# Fitting a helical minibinder to PilZ

The site on the bacterial pilus assembly protein PilZ poses a mixed chemical problem. Its strands and loops set nonpolar side chains, which benefit from being covered, among charged and polar groups, which need new partners when water is displaced. A binder has to serve both at once. Here a 91-residue minibinder meets that surface with its second and third helices.

Target sequence: MTEKRIIGRLKKRLTIRFGIDSASRVAFSEDLSATGMFIKTANVCPPNSRIRIEFTVDDHLVQVDARVMWAKKVPQNLFHLVKKSGMGVRFLRFQAGEEHFQRFLGAV

Starting binder sequence: MTLKEILQEFLNYMQRQKKKLGKKFTQIQKDSIKELKLLIYEVEDDDDDGISSEDIRHSVELALALSRDFDSSDKELKKIKSKLLELAAQQ

Modelled complex:
């Protein structure tokens, strides 16, 4: 899959963990940037929730606290429609791996 | 076996575990069922020219991550995980 370079955004799919009390749920992320991501999930959190996100880039753990800016929930019987269930989040504070994440974003 | 067939087998397994465990089936396990259903719908999209090797590997990675919320010693789960790993290795 050839990555598209879009100003401020990386079109690359990652498997991530996320959650409010712990990063216990698993999902794909899409549309990554230095300041946020879209989490493609059936298990959205309410807007303004603070969540923990964990993932690995180039074998380095990234841990970041984020805030849910918007959420779109699609009922399970409508998943085949064009709209995707998920949420846009904004990073608040990196707990680990910020340099590795920035390098990952710049290298693509 | 195709990716879709293996994922459906995993969904059936999860649903049988939900029935078997009753109240002991956790919220995280319920969330995993929802996530797997979403993955299956994505794989079933008929507008694709076929699923790429990269998408297969990502889907296997997600499915294996979901399996961590279930009993790793379960013989049925081990078989499903082995099928996922074999499919990814063939890519």

All structures and binding outcomes here come from computation, not measurement. Each variant is made from the best design so far, and mutations are always in the binder.

## 1. E35S and E54Y

Binder Glu35, in helix 2, lies against target Ala27 and hydrogen bonds to Thr41, Asn43 and the backbone of Ala42. Binder Glu54, in helix 3, has no lasting contact.

The modeled complex suggests that these mutations greatly loosen binding, so the starting design stays. The variant cannot be placed reliably on the target. Serine is probably too short to reach glutamate's partners, though E54Y may also contribute.

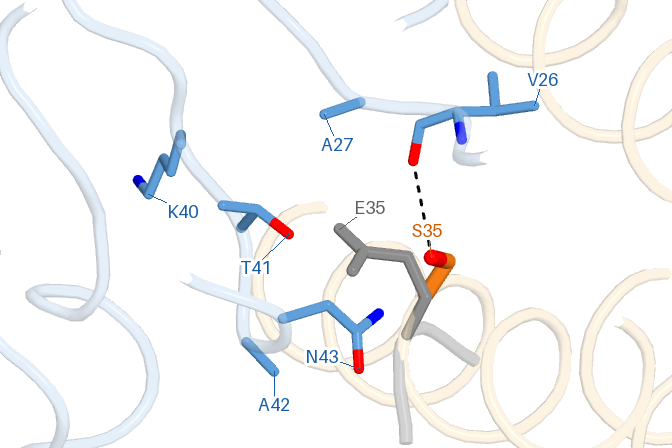
E35S near target Thr41, Ala42 and Asn43, with the old side chain gray, the new one orange and target residues blue. In every panel, a dashed line is a polar contact in that particular model; the discussion ignores those that don't recur across predictions.

## 2. E61T

Binder Glu61, in helix 3, rests against Thr15 on a target strand.

The predicted interaction loses strength against the starting design, and the mutation is dropped. Threonine still touches Thr15, so the contacts do not explain the loss. Its branching near the backbone, generally unfavorable in helices, is one possible cause.

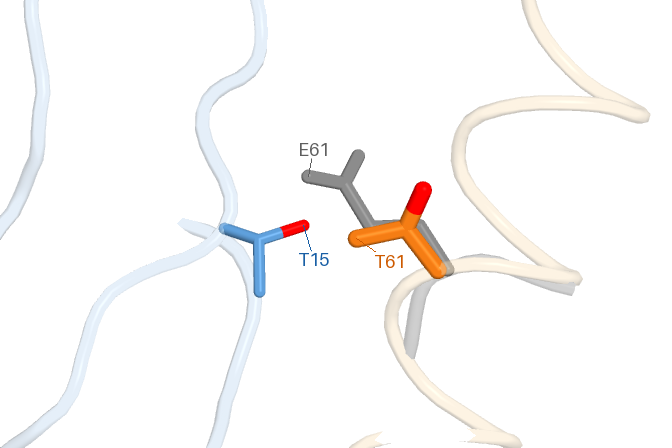
E61T beside target Thr15.

## 3. H58Y and S59I

In helix 3, binder His58 lies against target Arg13 and Phe28, while neighboring Ser59 only grazes that phenylalanine.

Predicted binding strength seems lower than for the starting design, which is retained. Tyr58 keeps both contacts and hydrogen bonds to target Lys12, and Ile59 settles against Phe28. The added contacts leave the loss unexplained, a reminder that touching more of the target need not mean fitting it better.

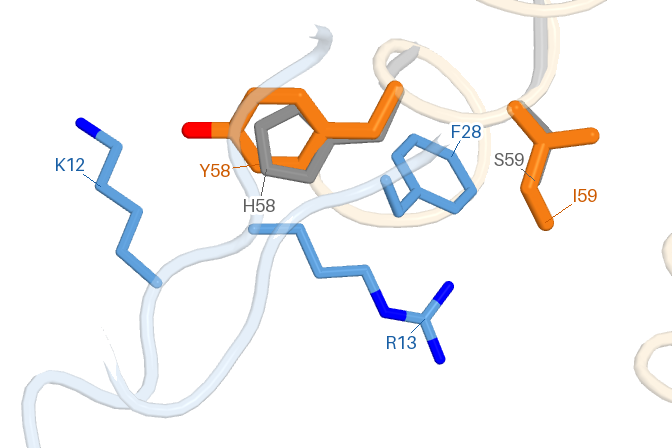
H58Y and S59I with target Lys12, Arg13 and Phe28.

## 4. E35T and D55I

Binder Glu35 hydrogen bonds to the target loop running from Thr41 to Asn43. Binder Asp55, in helix 3, just brushes target Arg13.

There is reason to expect that this pair makes binding much weaker, and neither mutation is kept. Thr35 bonds to the backbone of target Val26 instead, Ile55 remains marginal, and nearby packing shifts. The likeliest cost is the loss of the bonds to the loop.

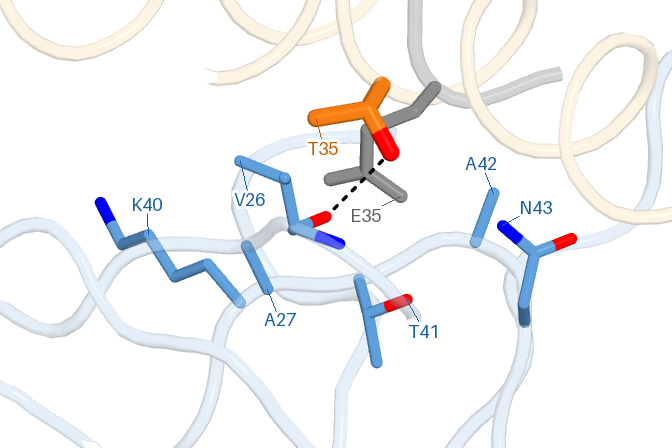
E35T among target Val26, Thr41, Ala42 and Asn43.

## 5. H58M and L62V

Binder His58 touches target Arg13 and Phe28. One helical turn along, Leu62 covers a nonpolar stretch of target strand formed by Val26, Ala27 and Phe28.

Benchmarked against the starting design, this variant ranks far lower for predicted binding and is set aside. No dependable arrangement of the complex emerges. The shorter valine may leave the patch poorly covered, but its effect cannot be separated from losing the histidine.

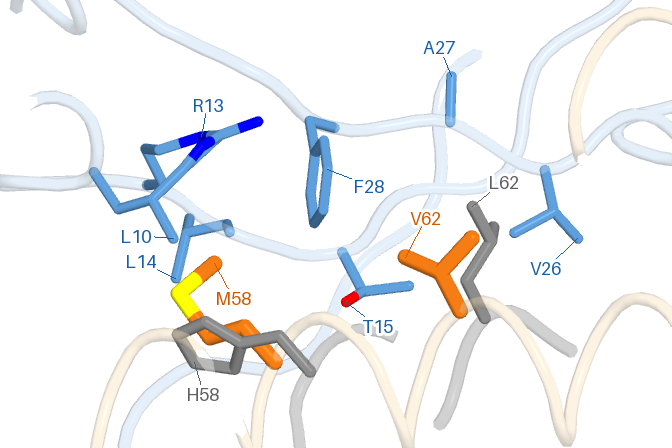
H58M and L62V with target Arg13, Val26, Ala27 and Phe28.

## 6. L38V and E42R

In helix 2, binder Leu38 sits among target Lys40, Thr41, Ala42 and Phe79. Binder Glu42 forms a salt bridge, a pairing of opposite charges, with Lys40, although it also lies near target Glu30.

The modeled complex points to much looser binding, so the starting design stands. Val38 trades leucine's contacts for target Val82, and Arg42 puts a positive charge beside Lys40. Reduced packing and charge repulsion could both contribute.

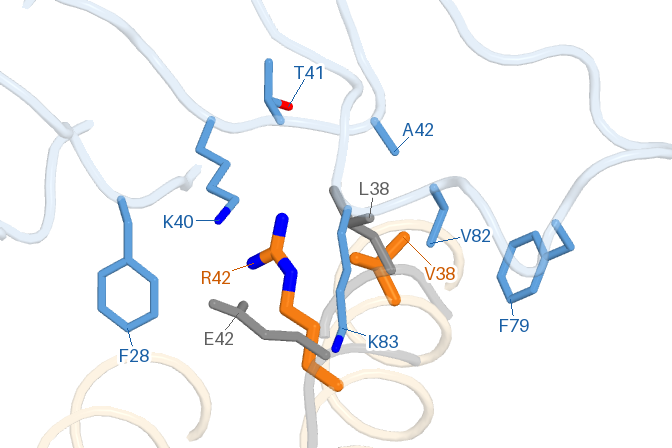
L38V and E42R near target Lys40, Phe79 and Val82.

## 7. D31R and L62M

Binder Asp31, in helix 2, pairs with target Arg25 and hydrogen bonds through its backbone to target Asn43. Binder Leu62 covers the nonpolar strand.

The predicted interaction loses a great deal of strength, and both mutations are discarded. The binding geometry is too uncertain to describe. Arginine facing Arg25 would plausibly turn attraction into repulsion, and flexible methionine may fit less well than leucine.

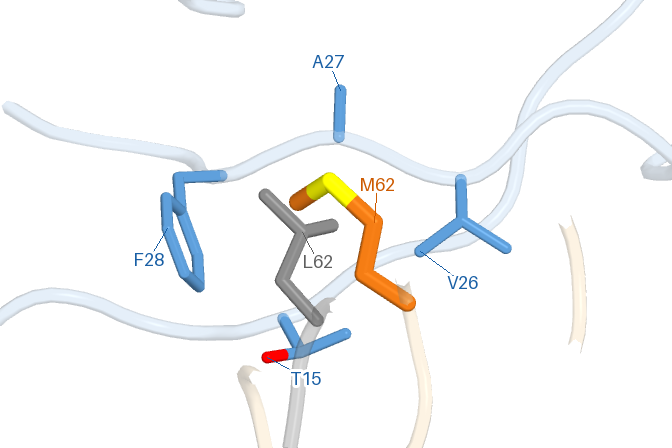
L62M beside target Thr15, Val26, Ala27 and Phe28.

## 8. L38R

This mutation changes only binder Leu38, which contacts target Lys40, Thr41, Ala42 and Phe79.

Computed binding strength seems higher than for the starting design, making this the best design so far. Arg38 keeps the contacts with target Lys40, Thr41 and Ala42 and reaches Val82 in place of Phe79. Arginine has a long hydrocarbon stem, and its packing may outweigh the like charge of Lys40 nearby.

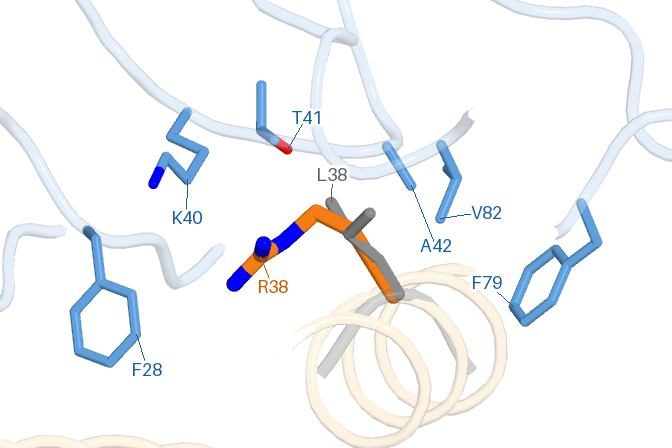
L38R among target Lys40, Thr41, Ala42, Phe79 and Val82.

## 9. R38F and L39H

Binder Arg38 lies along target Lys40, Thr41, Ala42 and Val82, while the adjacent binder Leu39 touches target Phe28.

There is reason to expect stronger binding from this pair, and both mutations are carried forward. Phe38 meets target Lys40, Thr41, Ala42, Phe79 and Ser85, and His39 stays against Phe28. Binder Lys34 also gains packing with target Ala42, Gln76 and Phe79. The phenyl ring plausibly fills the space without repelling Lys40, though His39 may share the credit.

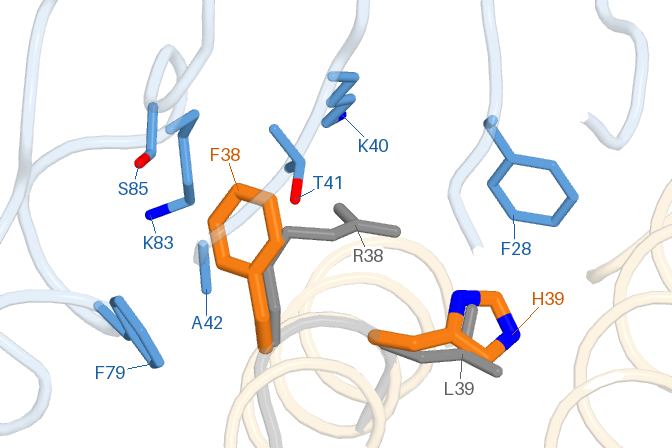
R38F and L39H with target Phe28, Lys40, Phe79 and Ser85.

## 10. S59V and L66M

In helix 3, binder Ser59 skims target Phe28, and binder Leu66 rests on target Val26.

Compared with the best design so far, the variant ranks far lower for predicted binding and is dropped. Val59 presses against Phe28, and Met66 stays on Val26. Elsewhere, binder Asp69 gains a salt bridge to target Arg17, but binder Asp45 loses one to target Lys83, and binder Glu61 loses a hydrogen bond to target Thr15. Since isoleucine at 59 also accompanies a loss, branched bulk there may displace the helix.

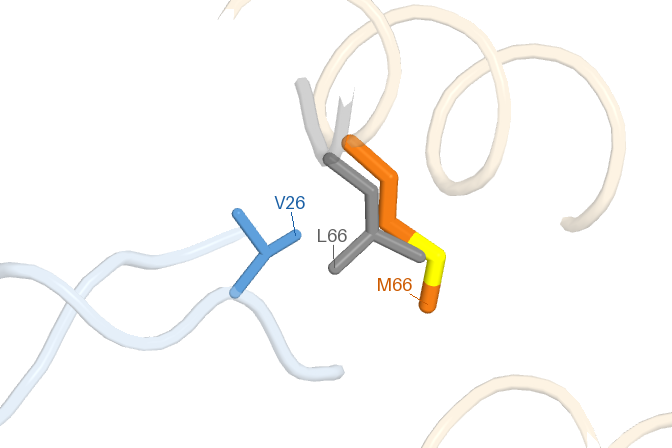
L66M beside target Val26.

## 11. I28T, E61S and L66M

Binder Ile28, in helix 2, touches target Ser24. Binder Glu61 lies against and hydrogen bonds to target Thr15, and binder Leu66 contacts target Val26.

The modeled complex suggests that the trio tightens binding, and it becomes the best design so far. Each new residue keeps its partner, with Ser61 retaining just the hydrogen bond. Binder Asp69 gains a salt bridge to target Arg17, and binder Lys34 bonds to the backbone of target Ala42. A small resettling of the helices may be responsible, but no single mutation can be credited. L66M is evidently tolerable here, which casts more suspicion on S59V in variant 10.

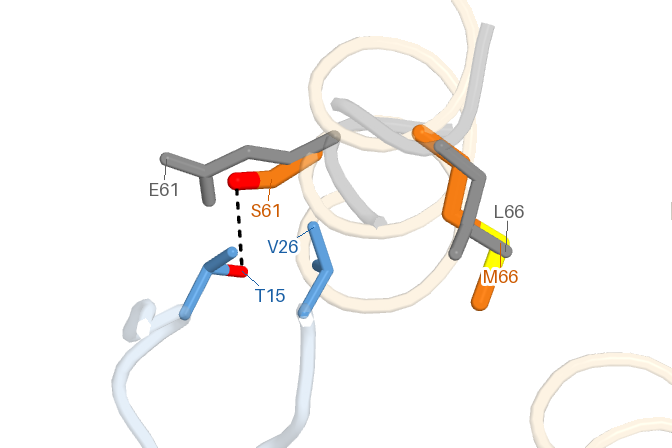
E61S and L66M with target Thr15 and Val26.

## 12. E35V and E42D

Binder Glu35 still hydrogen bonds to the target loop. Binder Glu42 now forms salt bridges with target Arg13 and Lys40.

The predicted interaction is much weaker than that of the best design so far, so neither mutation stays. Asp42 preserves both bridges, whereas Val35 scarcely reaches target Val26, Thr41 and Asn43. Valine's side chain cannot hydrogen bond, making it the more likely cause.

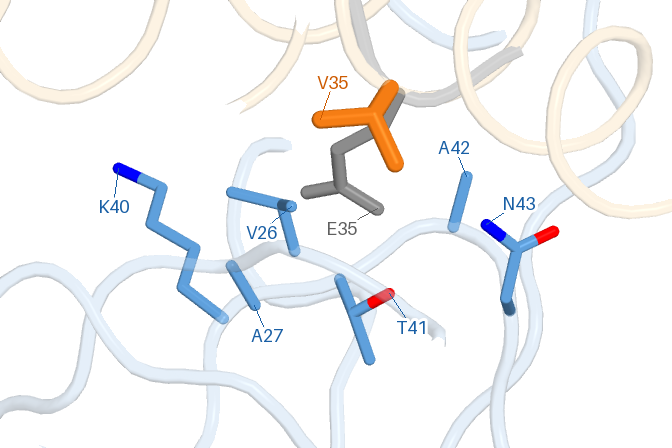
E35V near target Val26, Thr41, Ala42 and Asn43.

## 13. E35I and S61N

Both mutations replace hydrogen-bonding residues: binder Glu35 engages target Thr41, Ala42 and Asn43, and binder Ser61 engages target Thr15.

Predicted binding strength seems far lower than for the best design so far, which is retained. There is no trustworthy placement from which to read contacts. Isoleucine probably leaves the loop's polar groups without a partner, while the role of Asn61 is unresolved.

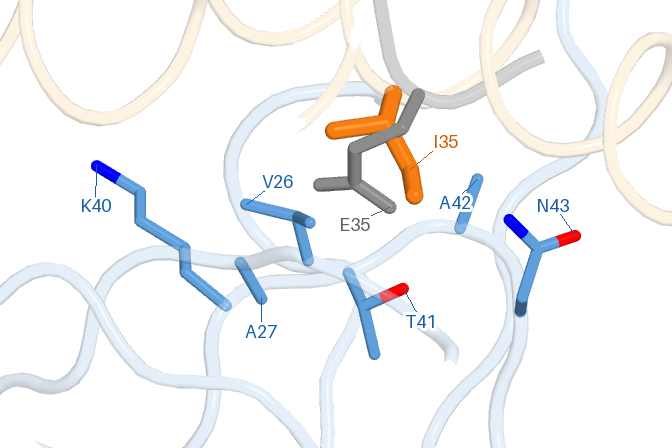
E35I near target Thr41, Ala42 and Asn43.

## 14. H58Q

Binder His58 lies against target Arg13 and Phe28 and, in this design, hydrogen bonds to the Arg13 backbone.

There is reason to expect that H58Q makes binding neither stronger nor weaker, and histidine stays. Gln58 keeps the packing without the hydrogen bond. This suggests that a polar side chain of similar size can do the job without a ring.

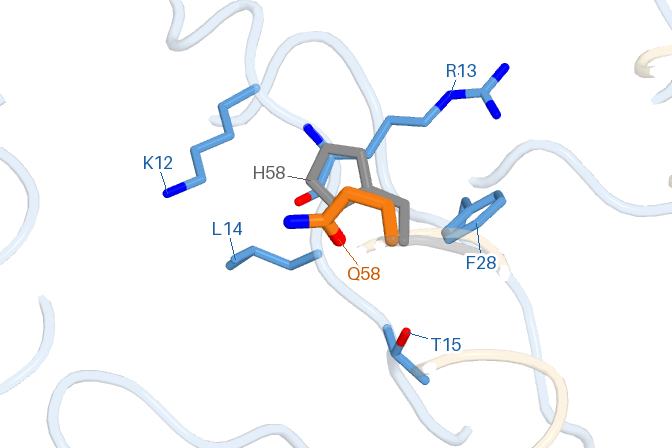
H58Q with target Arg13 and Phe28.

## 15. L62W

Binder Leu62, spanning target Val26, Ala27 and Phe28, becomes tryptophan.

Set against the best design so far, the variant ranks lower for predicted binding and is not kept. Trp62 covers the same residues, but binder His58 loses contact with target Phe28, and binder Ser61 loses its bond to target Thr15. The large ring appears to fit at its neighbors' expense.

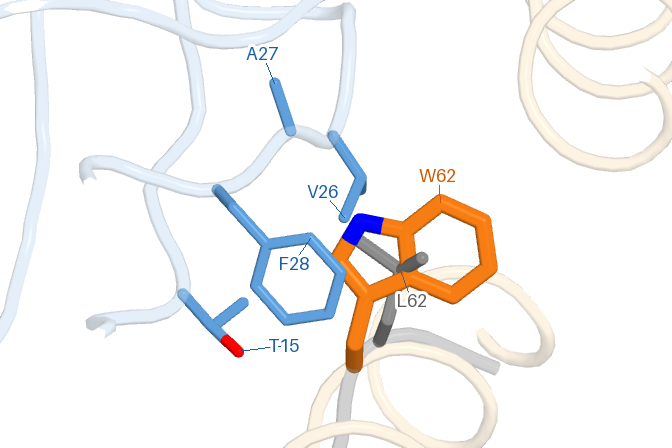
L62W with target Thr15, Val26, Ala27 and Phe28.

## 16. K34Y and L62Q

Binder Lys34, in helix 2, bonds to the backbone of target Ala42 and touches Gln76 and Phe79, close to the target's positive Lys73. Binder Leu62 covers the nonpolar strand.

The modeled complex suggests much looser binding, and the pair is dropped. Tyr34 retains the packing but loses the hydrogen bond, while Gln62 touches only target Phe28. A polar amide probably suits this patch poorly, though either mutation could contribute.

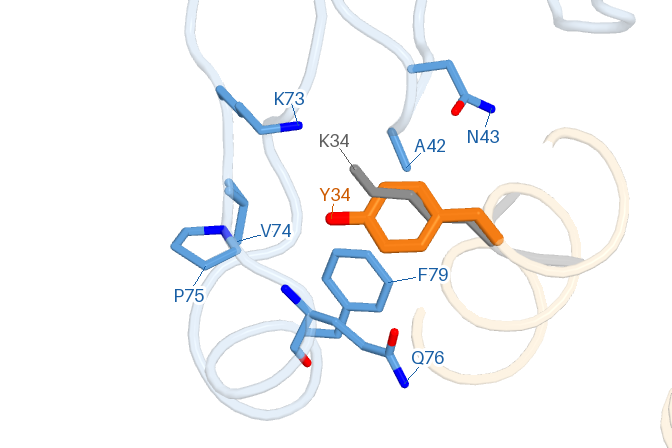
K34Y near target Ala42, Lys73, Gln76 and Phe79.

## 17. E35Y and D69E

Binder Glu35 bonds to the target loop, and binder Asp69, in helix 3, pairs with target Arg17.

The predicted interaction loses much of its strength, leaving the best design so far unchanged. The model finds no convincing way to seat this variant. D69E preserves charge, so bulky tyrosine at the loop is the stronger suspect, although it is not tested alone.

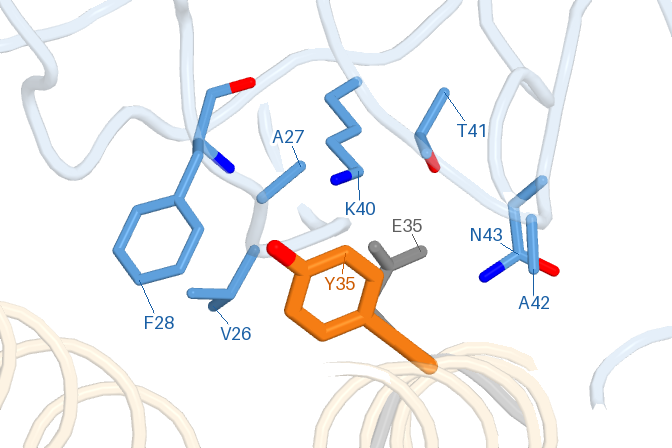
E35Y, laid onto the earlier design's pose, near target Thr41, Ala42 and Asn43.

## 18. E42Y

Binder Glu42 bridges target Arg13 and Lys40 while lying near the negative charge of target Glu30.

Computed binding strength seems lower than for the best design so far, so glutamate stays. Tyr42 touches both positive residues and hydrogen bonds to Arg13, which also gains a salt bridge with binder Asp55. Binder Lys34 and Lys37 lose contact with target Phe79. Glutamate's charge pairing is apparently worth more than relief from Glu30.

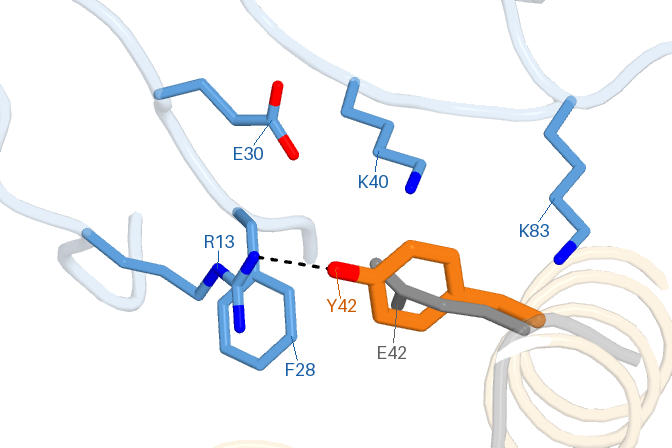
E42Y with target Arg13, Glu30 and Lys40.

## 19. L85K

Binder Leu85 sits in helix 4 and makes no persistent contact with the target.

Binding is expected to be about the same, and the mutation is not adopted. Lys85 also stays clear of the target, which probably explains why such a different side chain matters so little.

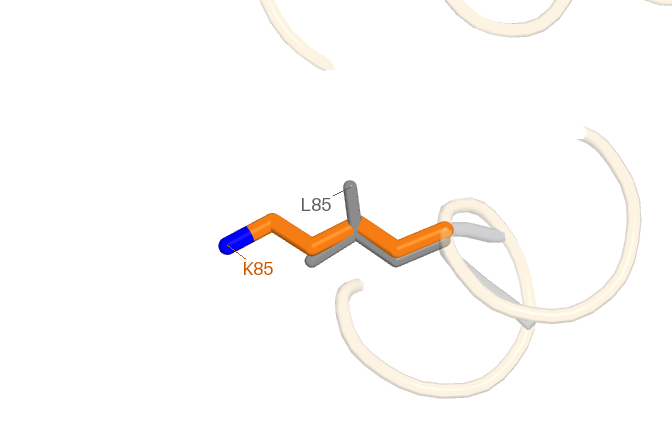
L85K, with no target residue close enough to be drawn.

## The resulting design

Variant 11 is the overall best, with a confidently modeled interface and far better predicted binding than the start. Its net mutations are I28T, L38F, L39H, E61S and L66M.

Final binder sequence: MTLKEILQEFLNYMQRQKKKLGKKFTQTQKDSIKELKFHIYEVEDDDDDGISSEDIRHSVSLALAMSRDFDSSDKELKKIKSKLLELAAQQ

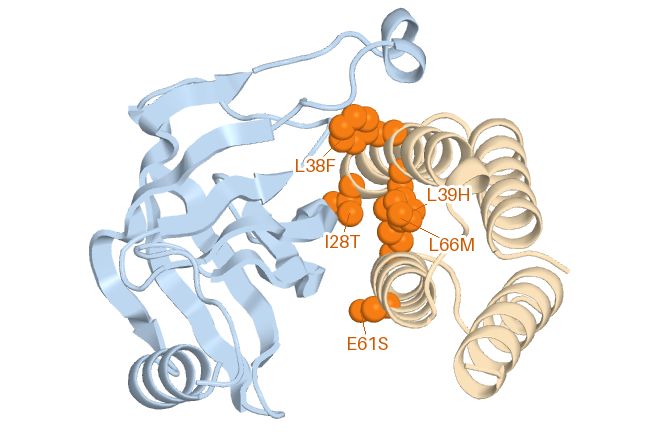
The whole final complex, with the target pale blue, the binder pale orange and side chains that differ from the start as orange spheres.

## What PilZ wants from a binder

On binder helix 2, the predictions favor glutamate at 35, long and polar enough to bond with target Thr41, Ala42 and Asn43. Every variant replacing it fares far worse, although each carries a second mutation. Position 38 favors a large side chain: arginine improves on leucine, and phenylalanine, together with His39, improves further.

On helix 3, they favor leucine at 62 over target Val26, Ala27 and Phe28, with histidine or glutamine at 58 and a small serine at 59. Binder Thr28, Ser61 and Met66 are supported only as a group. Around this core, acidic binder residues meet positive target residues: Asp31 with Arg25, Glu42 with Arg13 and Lys40, and Asp69 with Arg17.

The predictions argue against short, nonpolar or aromatic replacements at 35, branched bulk at 59, threonine at 61, oversized or polar residues at 62, and loss of the negative charge at 42 or, less certainly, 31. They favor filling the space at 38 while leaving the surrounding hydrogen bonds and salt bridges intact.